The starting design is a 77-residue minibinder that lays a helix against its target and pairs strands with it, backbone to backbone. The target is a bacterial endonuclease/exonuclease/phosphatase domain-containing protein.

Target sequence: MAHEEIDLKNPKSNRKNAGFSDAEREKMTALLAAGFTDTWRHFYPQTADVYSWWSYRFNARKNNAGWRIDYFITSQDLTNRLQNAFIYTDIMGSDHCPVGLTWDCPSEQ

Starting design: GKAELEKYRSNLSKEEIKEEIKKVIPNEKVKEILLDMLDIEPDLSIAPVFPNKKGEVVILVLSGGKAKAIFYLEKIN

In silico complex, binder last:
């Protein structure tokens, strides 16, 4: 699911489509409001046109007609331990590209 | 310590994913939100990663269900 209009190339045409319905967006908003961080958007709050998935149809990847639908989401008590987040848009081989998170994992256990 | 890089693929059924969420997510409101997300999005995959007893958790959320997503999680220090 994509969260906000910045998270996909064509938000208006997809408002009622699976992956960007009001119900899906509202649940993502509720999750973040319940004490979670969308880690990539945390580091890149205003960066547009960066996606994790493109349809195989209609040359979507070539035209960057994509969706950001793959997330590392962390509890907010970990936010101070996040170092960076990544979307590896140049790595091919799937309709998704890899996503990454670097963090200072607490010593425990 | 530095976490080993891992590739996560959701090979779990929707029911197995729901059971893992119930097991590792302590906050009842968060648990309900995640379970509702799985019911709304048929191809959604949710994997709690590195849960601890304090309720600190990293959650991997993937759309496309059984799509072969590759992801890297790296601990530093």
């Amino acid at each position: 699911m994509a969260h906000e209009e910045i998270d996909l190339k064509n938000p208006k045409s997809n408002r009622k489509n699976a992956g960007f319905s009001d119900a899906e967006r509202e649940k993502m908003t509720a999750l973040l409001a319940a004490g979670f961080t969308d880690t990539w958007r945390h580091f890149y709050p205003q960066t547009a046109d960066v996606y994790s998935w493109w349809s195989y149809r209609f040359n979507a990847r070539k035209n960057n007609a994509g969706w950001r639908i793959d997330y590392f989401i962390t509890s907010q008590d970990l936010t101070n331990r996040l170092q960076n987040a990544f979307i590896y848009t140049d790595i091919m081989g799937s309709d998704h590209c890899p996503v990454g998170l670097t963090w200072d994992c607490p010593s425990e256990q | 310590g530095k976490a080993e890089l891992e590739k996560y693929r959701s090979n779990l059924s929707k029911e197995e994913i729901k059971e893992e969420i119930k097991k590792v997510i302590p906050n009842e409101k968060v648990k309900e939100i995640l379970l509702d997300m799985l019911d709304i999005e048929p191809d959604l995959s949710i994997a709690p990663v590195f849960p601890n007893k304090k309720g600190e958790v990293v959650i991997l959320v993937l759309s496309g269900g059984k799509a072969k997503a590759i992801f890297y999680l790296e601990k530093i220090n």

The binder's second helix lies along target A23 to F36, while its second and third strands follow target Y71 to S75 and V99 to W103. All structures and outcomes here are computed predictions, plausible but untested by experiment.

## Candidate 1: M37S

Problem: Binder M37, in the second helix, rests against target M1, K27 and L31. How does M37S compare with the starting design in predicted affinity?

Solution: It falls far short. The model cannot place this binder reliably, so its contacts are unknown. Serine is probably too small and polar to replace methionine.

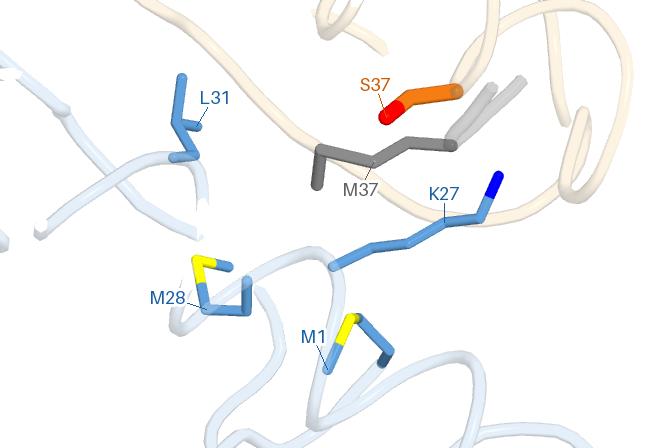
M37S, with the old side chain gray, the new one orange, and target M1, K27, M28 and L31 blue. In every panel, a dashed line is a polar contact in that particular model; the description keeps to bonds found in a majority of the models.

## Candidate 2: I59V

Problem: Binder I59, in the second strand, touches target F36 and shares a backbone hydrogen bond with target I73. Is the binder predicted to be worse after I59V?

Solution: Yes, far worse, and the starting design stays. No dependable bound arrangement emerges. Valine is only one carbon smaller, which suggests that close filling matters here.

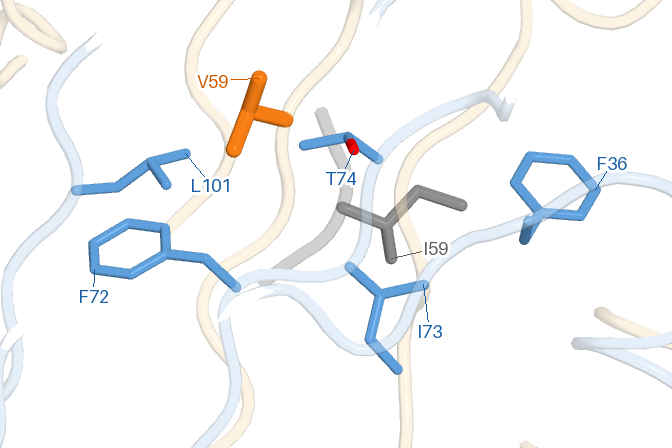
I59V with target F36, F72, I73, T74 and L101.

## Candidate 3: E41S

Problem: Binder E41, in the loop after the second helix, touches target M1 and lies near the similarly charged target E24. Does E41S retain less predicted affinity than the starting design?

Solution: No, it holds far more and becomes the best design so far. S41 touches and hydrogen-bonds to target E24, although binder A69 leaves target H96. Trading charge repulsion for a hydrogen bond likely explains the gain.

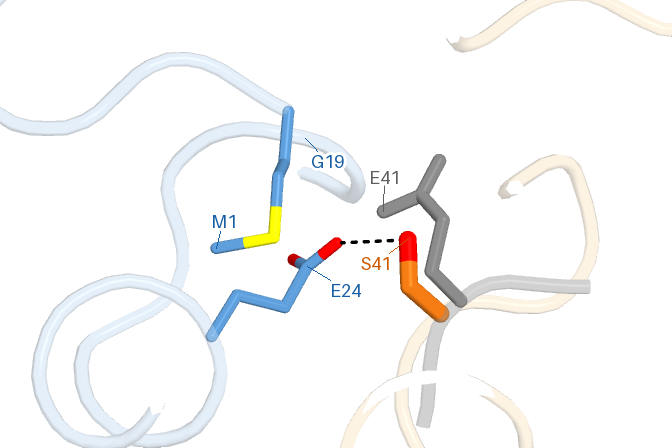
E41S with target M1, G19 and E24.

## Candidate 4: P51K

Problem: Binder P51, in the first strand, makes no lasting contact with the target. Would P51K be a step backward?

Solution: No, it is a predicted step forward and is kept alongside E41S. K51 also lacks a regular partner, but binder F50, N52 and K53 now reach target P106, E108 and Q109, respectively, while binder I59 leaves target F36. Removing proline may free the backbone to approach the target's tail.

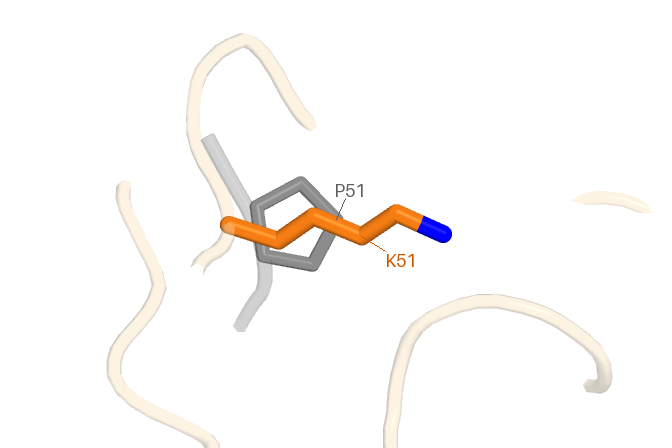
P51K, with no target residue near enough to draw.

## Candidate 5: I59V

Problem: In the best design so far, binder I59 meets target I73 through both packing and a backbone hydrogen bond. Is predicted binding stronger or weaker with I59V in this setting?

Solution: Much weaker. V59 keeps the hydrogen bond but loses the packing, and binder contacts with target Q83, P106 and Q109 lapse. A new salt bridge from binder E56 to target R81 apparently cannot make up for the poorer fit.

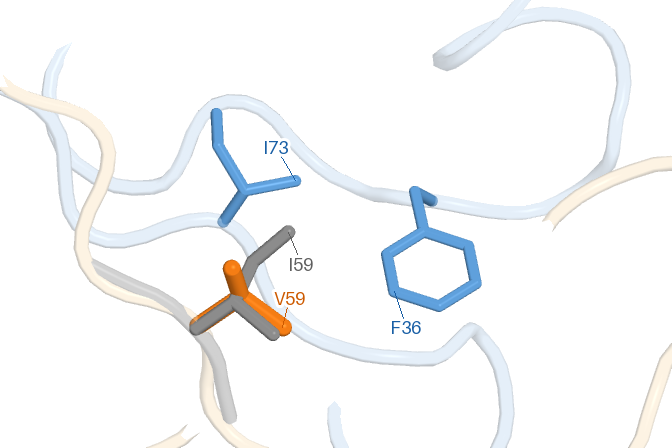
I59V with target F36 and I73.

## Candidate 6: I40W

Problem: Binder I40, in the second helix, sits against target A23, E24 and K27. How does I40W affect the modelled bound state?

Solution: It is greatly destabilised. W40 touches target A23 and K27 but not E24. Binder D36, M37 and S41 lose their packing against target K27, L31 and E24, respectively, though contacts with target F36 and R81 appear elsewhere. The bulky ring probably unseats the helix.

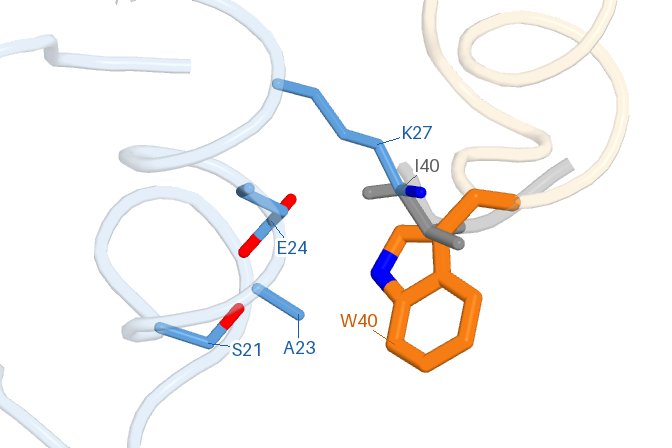
I40W with target S21, A23, E24 and K27.

## Candidate 7: M37F

Problem: Binder M37 still contacts target M1, K27 and L31. How does M37F compare with the best design so far in predicted affinity?

Solution: It falls short. F37 adds target E24 and M28 but gives up L31, and binder L44, F50 and K53 lose contacts, despite gains at binder E56 and I59. A rigid ring may fit this arrangement less easily than flexible methionine.

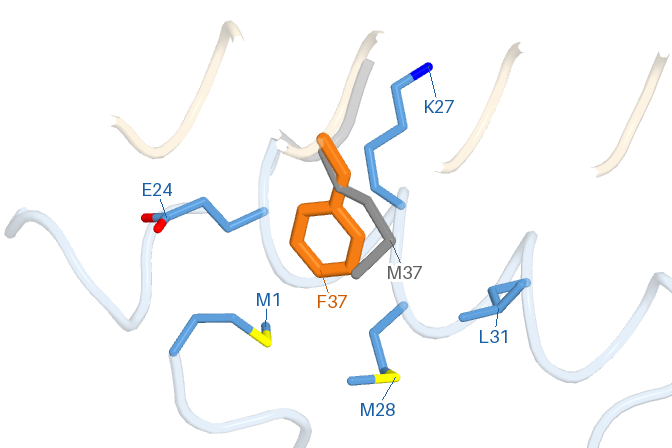
M37F with target M1, E24, K27, M28 and L31.

## Candidate 8: L34Y

Problem: Binder L34, in the second helix, leans on target L31. Is binding expected to be worse after L34Y?

Solution: Yes, it is worse, so leucine stays. Y34 keeps target L31 and adds F36, but binder I59 loses its packing against target I73, and binder K53 leaves target Q109. The larger side chain may crowd the neighbouring strand.

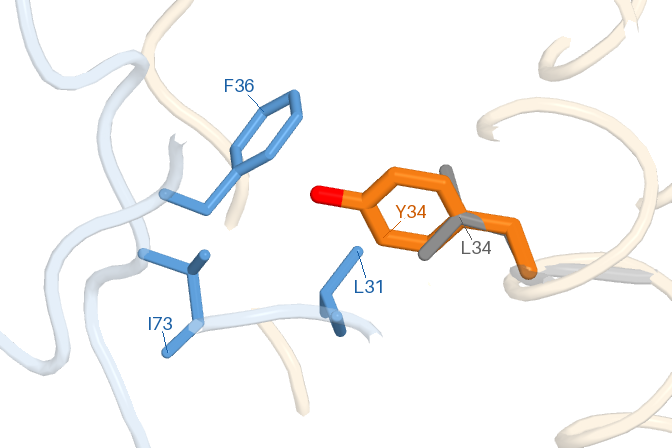
L34Y with target L31, F36 and I73.

## Candidate 9: E56Q

Problem: Binder E56, in a loop, touches target L78 and the negatively charged target D77. Does E56Q retain less predicted affinity than the best design so far?

Solution: No, it retains about the same and is not adopted. Q56 keeps both neighbours and hydrogen-bonds to target D77, while binder M37 and N52 lose target M1 and E108. Those losses may offset the benefit, or the repulsion may have cost little.

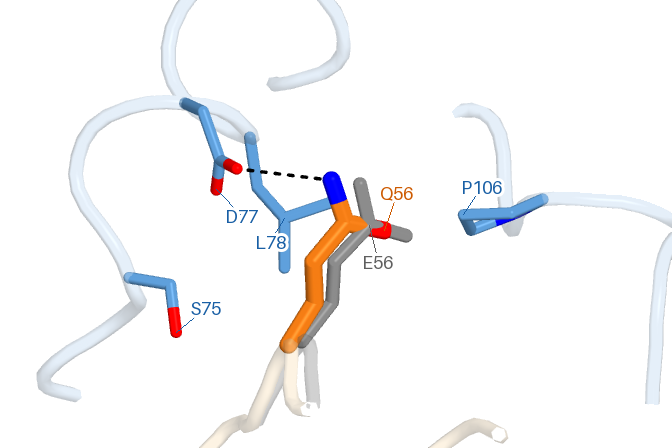
E56Q with target S75, D77, L78 and P106.

## Candidate 10: L60I

Problem: Binder L60, in the second strand, lies against target F72. Would L60I set the binder back?

Solution: No, predicted binding improves, and L60I joins E41S and P51K. I60 touches target F36 and forms a backbone hydrogen bond with target I73, the role binder I59 held at the start. The strand thus appears to slide by one residue. Binder S63 loses its bonds to target I69, while binder A69 gains target H96 and binder F71 gains target D70 and Y71. Isoleucine branches near the backbone and suits strands, which may favor this alignment.

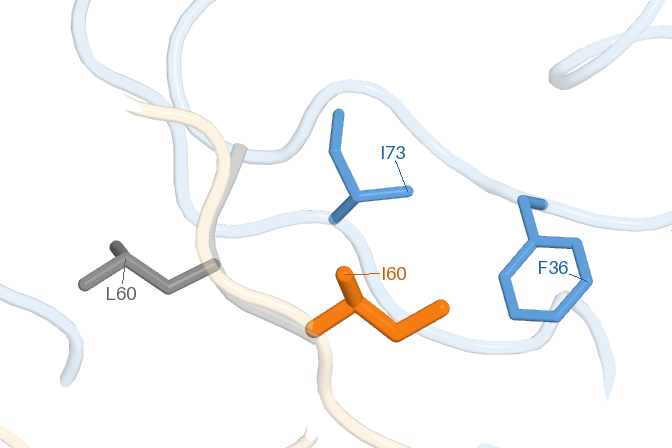
L60I, with the old binder laid onto the new pose, beside target F36 and I73.

## Candidate 11: F50M

Problem: Binder F50, in the first strand, now contacts target W103 and C105. Which word fits predicted binding after F50M, stronger or weaker?

Solution: Neither; it is about equal, and F50 stays. M50 loses target C105 but still rests on W103, suggesting that a sizeable nonpolar side chain suffices without a ring.

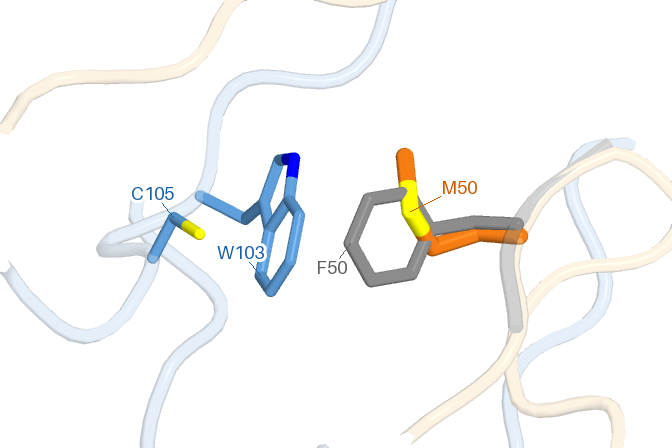
F50M with target W103 and C105.

## Candidate 12: F50E

Problem: F50E replaces the same binder phenylalanine beside target W103 and C105. What is its impact on the modelled bound state?

Solution: The bound state is strongly destabilised. E50 only grazes target W103, although the binder's second strand gains contacts. Since methionine is tolerated, the likely trouble is a charge placed against a nonpolar surface.

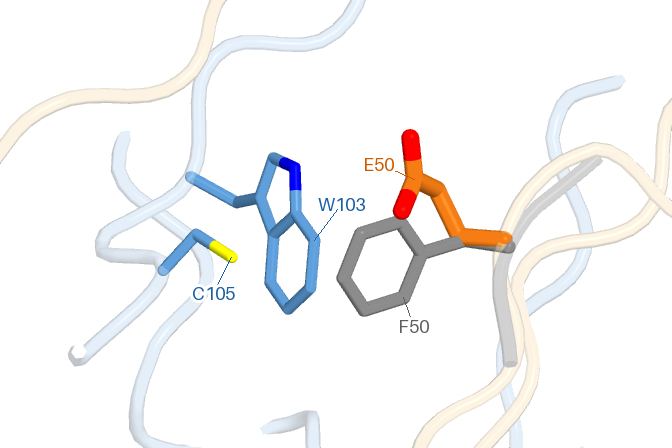
F50E with target W103 and C105.

## Candidate 13: A69I

Problem: Binder A69, in the loop before the third strand, touches target D70 and H96. How does A69I measure up to the best design so far?

Solution: It matches it closely in predicted affinity and is not kept. The isoleucine has the same partners. Binder S63 regains a backbone bond to target I69, while binder F71 loses target Y71. There seems to be room for extra bulk but little reward.

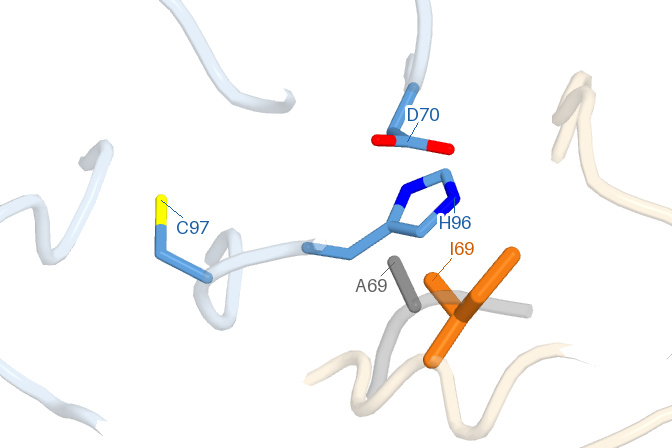
A69I with target D70, H96 and C97.

## Candidate 14: K53Q

Problem: Binder K53, in a loop, meets target E108 and Q109. Does K53Q make a worse binder?

Solution: No, it is predicted to bind about the same, and K53 stays. Q53 only brushes target S107, E108 and Q109, while binder N77 gains hydrogen bonds to target D104 and C105. The lysine's contacts may be minor or easily replaced.

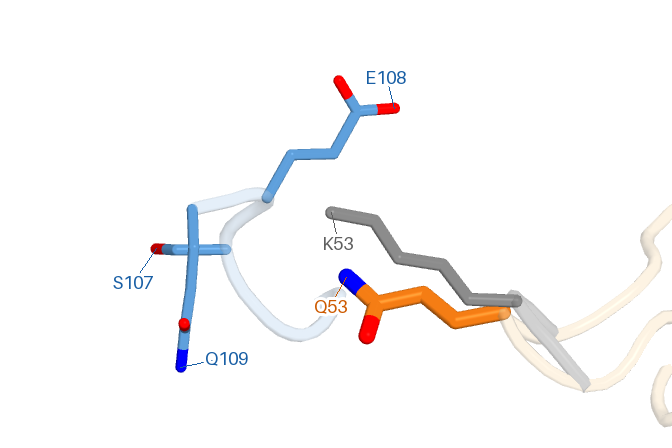
K53Q with target S107, E108 and Q109.

## Candidate 15: E74T

Problem: Binder E74, in the third strand, touches target T102 and forms backbone hydrogen bonds with target L101 and W103. Does E74T leave less predicted affinity?

Solution: No, about as much remains, and E74 is retained. T74 makes the same contacts, probably because this position works mainly through its backbone.

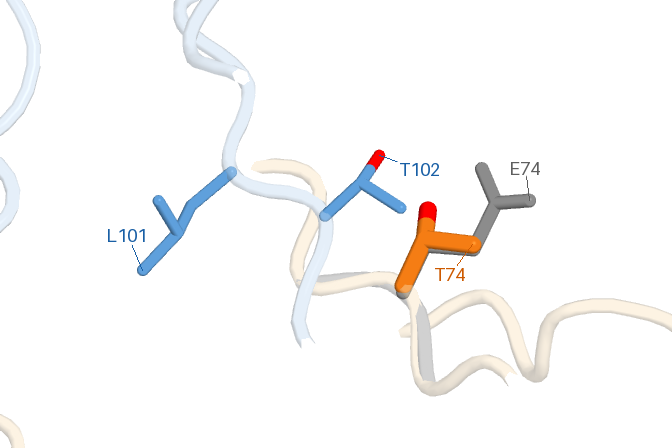
E74T with target L101 and T102.

## Candidate 16: M37F

Problem: With L60I in place, binder M37 touches target M1, K27, M28 and L31. Would M37F be a step backward here?

Solution: No, predicted binding more or less stands still, and M37 is kept. F37 trades target L31 for E24, binder L44 loses target M1, and binder K53 gains a salt bridge to target E108. The same substitution is unfavorable before L60I, so the ring's cost seems to depend on the surrounding interface.

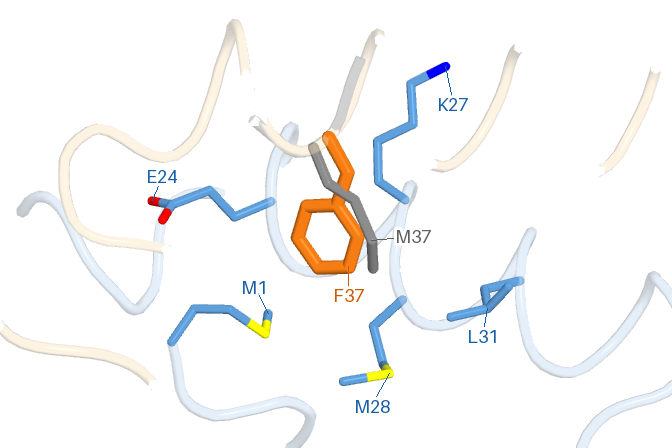
M37F with target M1, E24, K27, M28 and L31.

## The binder and its target

The best design overall is candidate 10, which carries E41S, P51K and L60I and is predicted to bind far better than the start.

Final design: GKAELEKYRSNLSKEEIKEEIKKVIPNEKVKEILLDMLDISPDLSIAPVFKNKKGEVVIIVLSGGKAKAIFYLEKIN

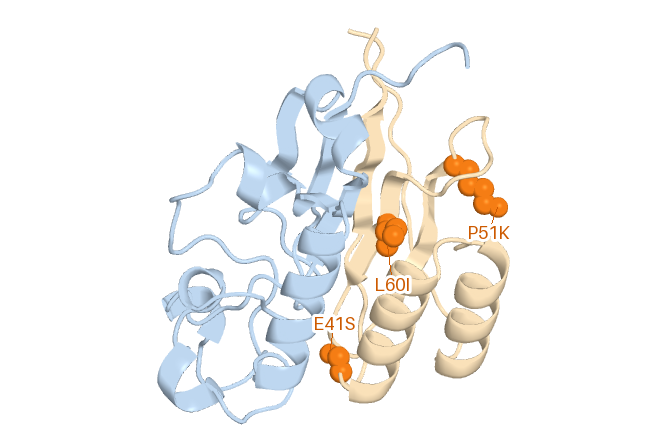
The final complex, with the target pale blue, the binder pale orange, and the side chains changed by E41S, P51K and L60I as orange spheres.

The predictions favor a binder whose strands pair with the target's backbone and cover its nonpolar surface around F36, F72 and W103. That means isoleucine at binder positions 59 and 60, and phenylalanine or methionine at 50. Lysine is preferred to proline at binder position 51, probably for an indirect reason. The substitutions tried at binder positions 53, 56, 69 and 74 matter little.

Against the target's helix, the predictions favor medium-sized nonpolar side chains, binder L34, M37 and I40, followed by a small hydrogen-bonding residue at 41. Phenylalanine at 37 is at best neutral. They argue against negative charge at binder positions 41 and 50, shortening to serine at 37 or valine at 59 (both tried only before L60I), and large aromatic rings at 34 and 40.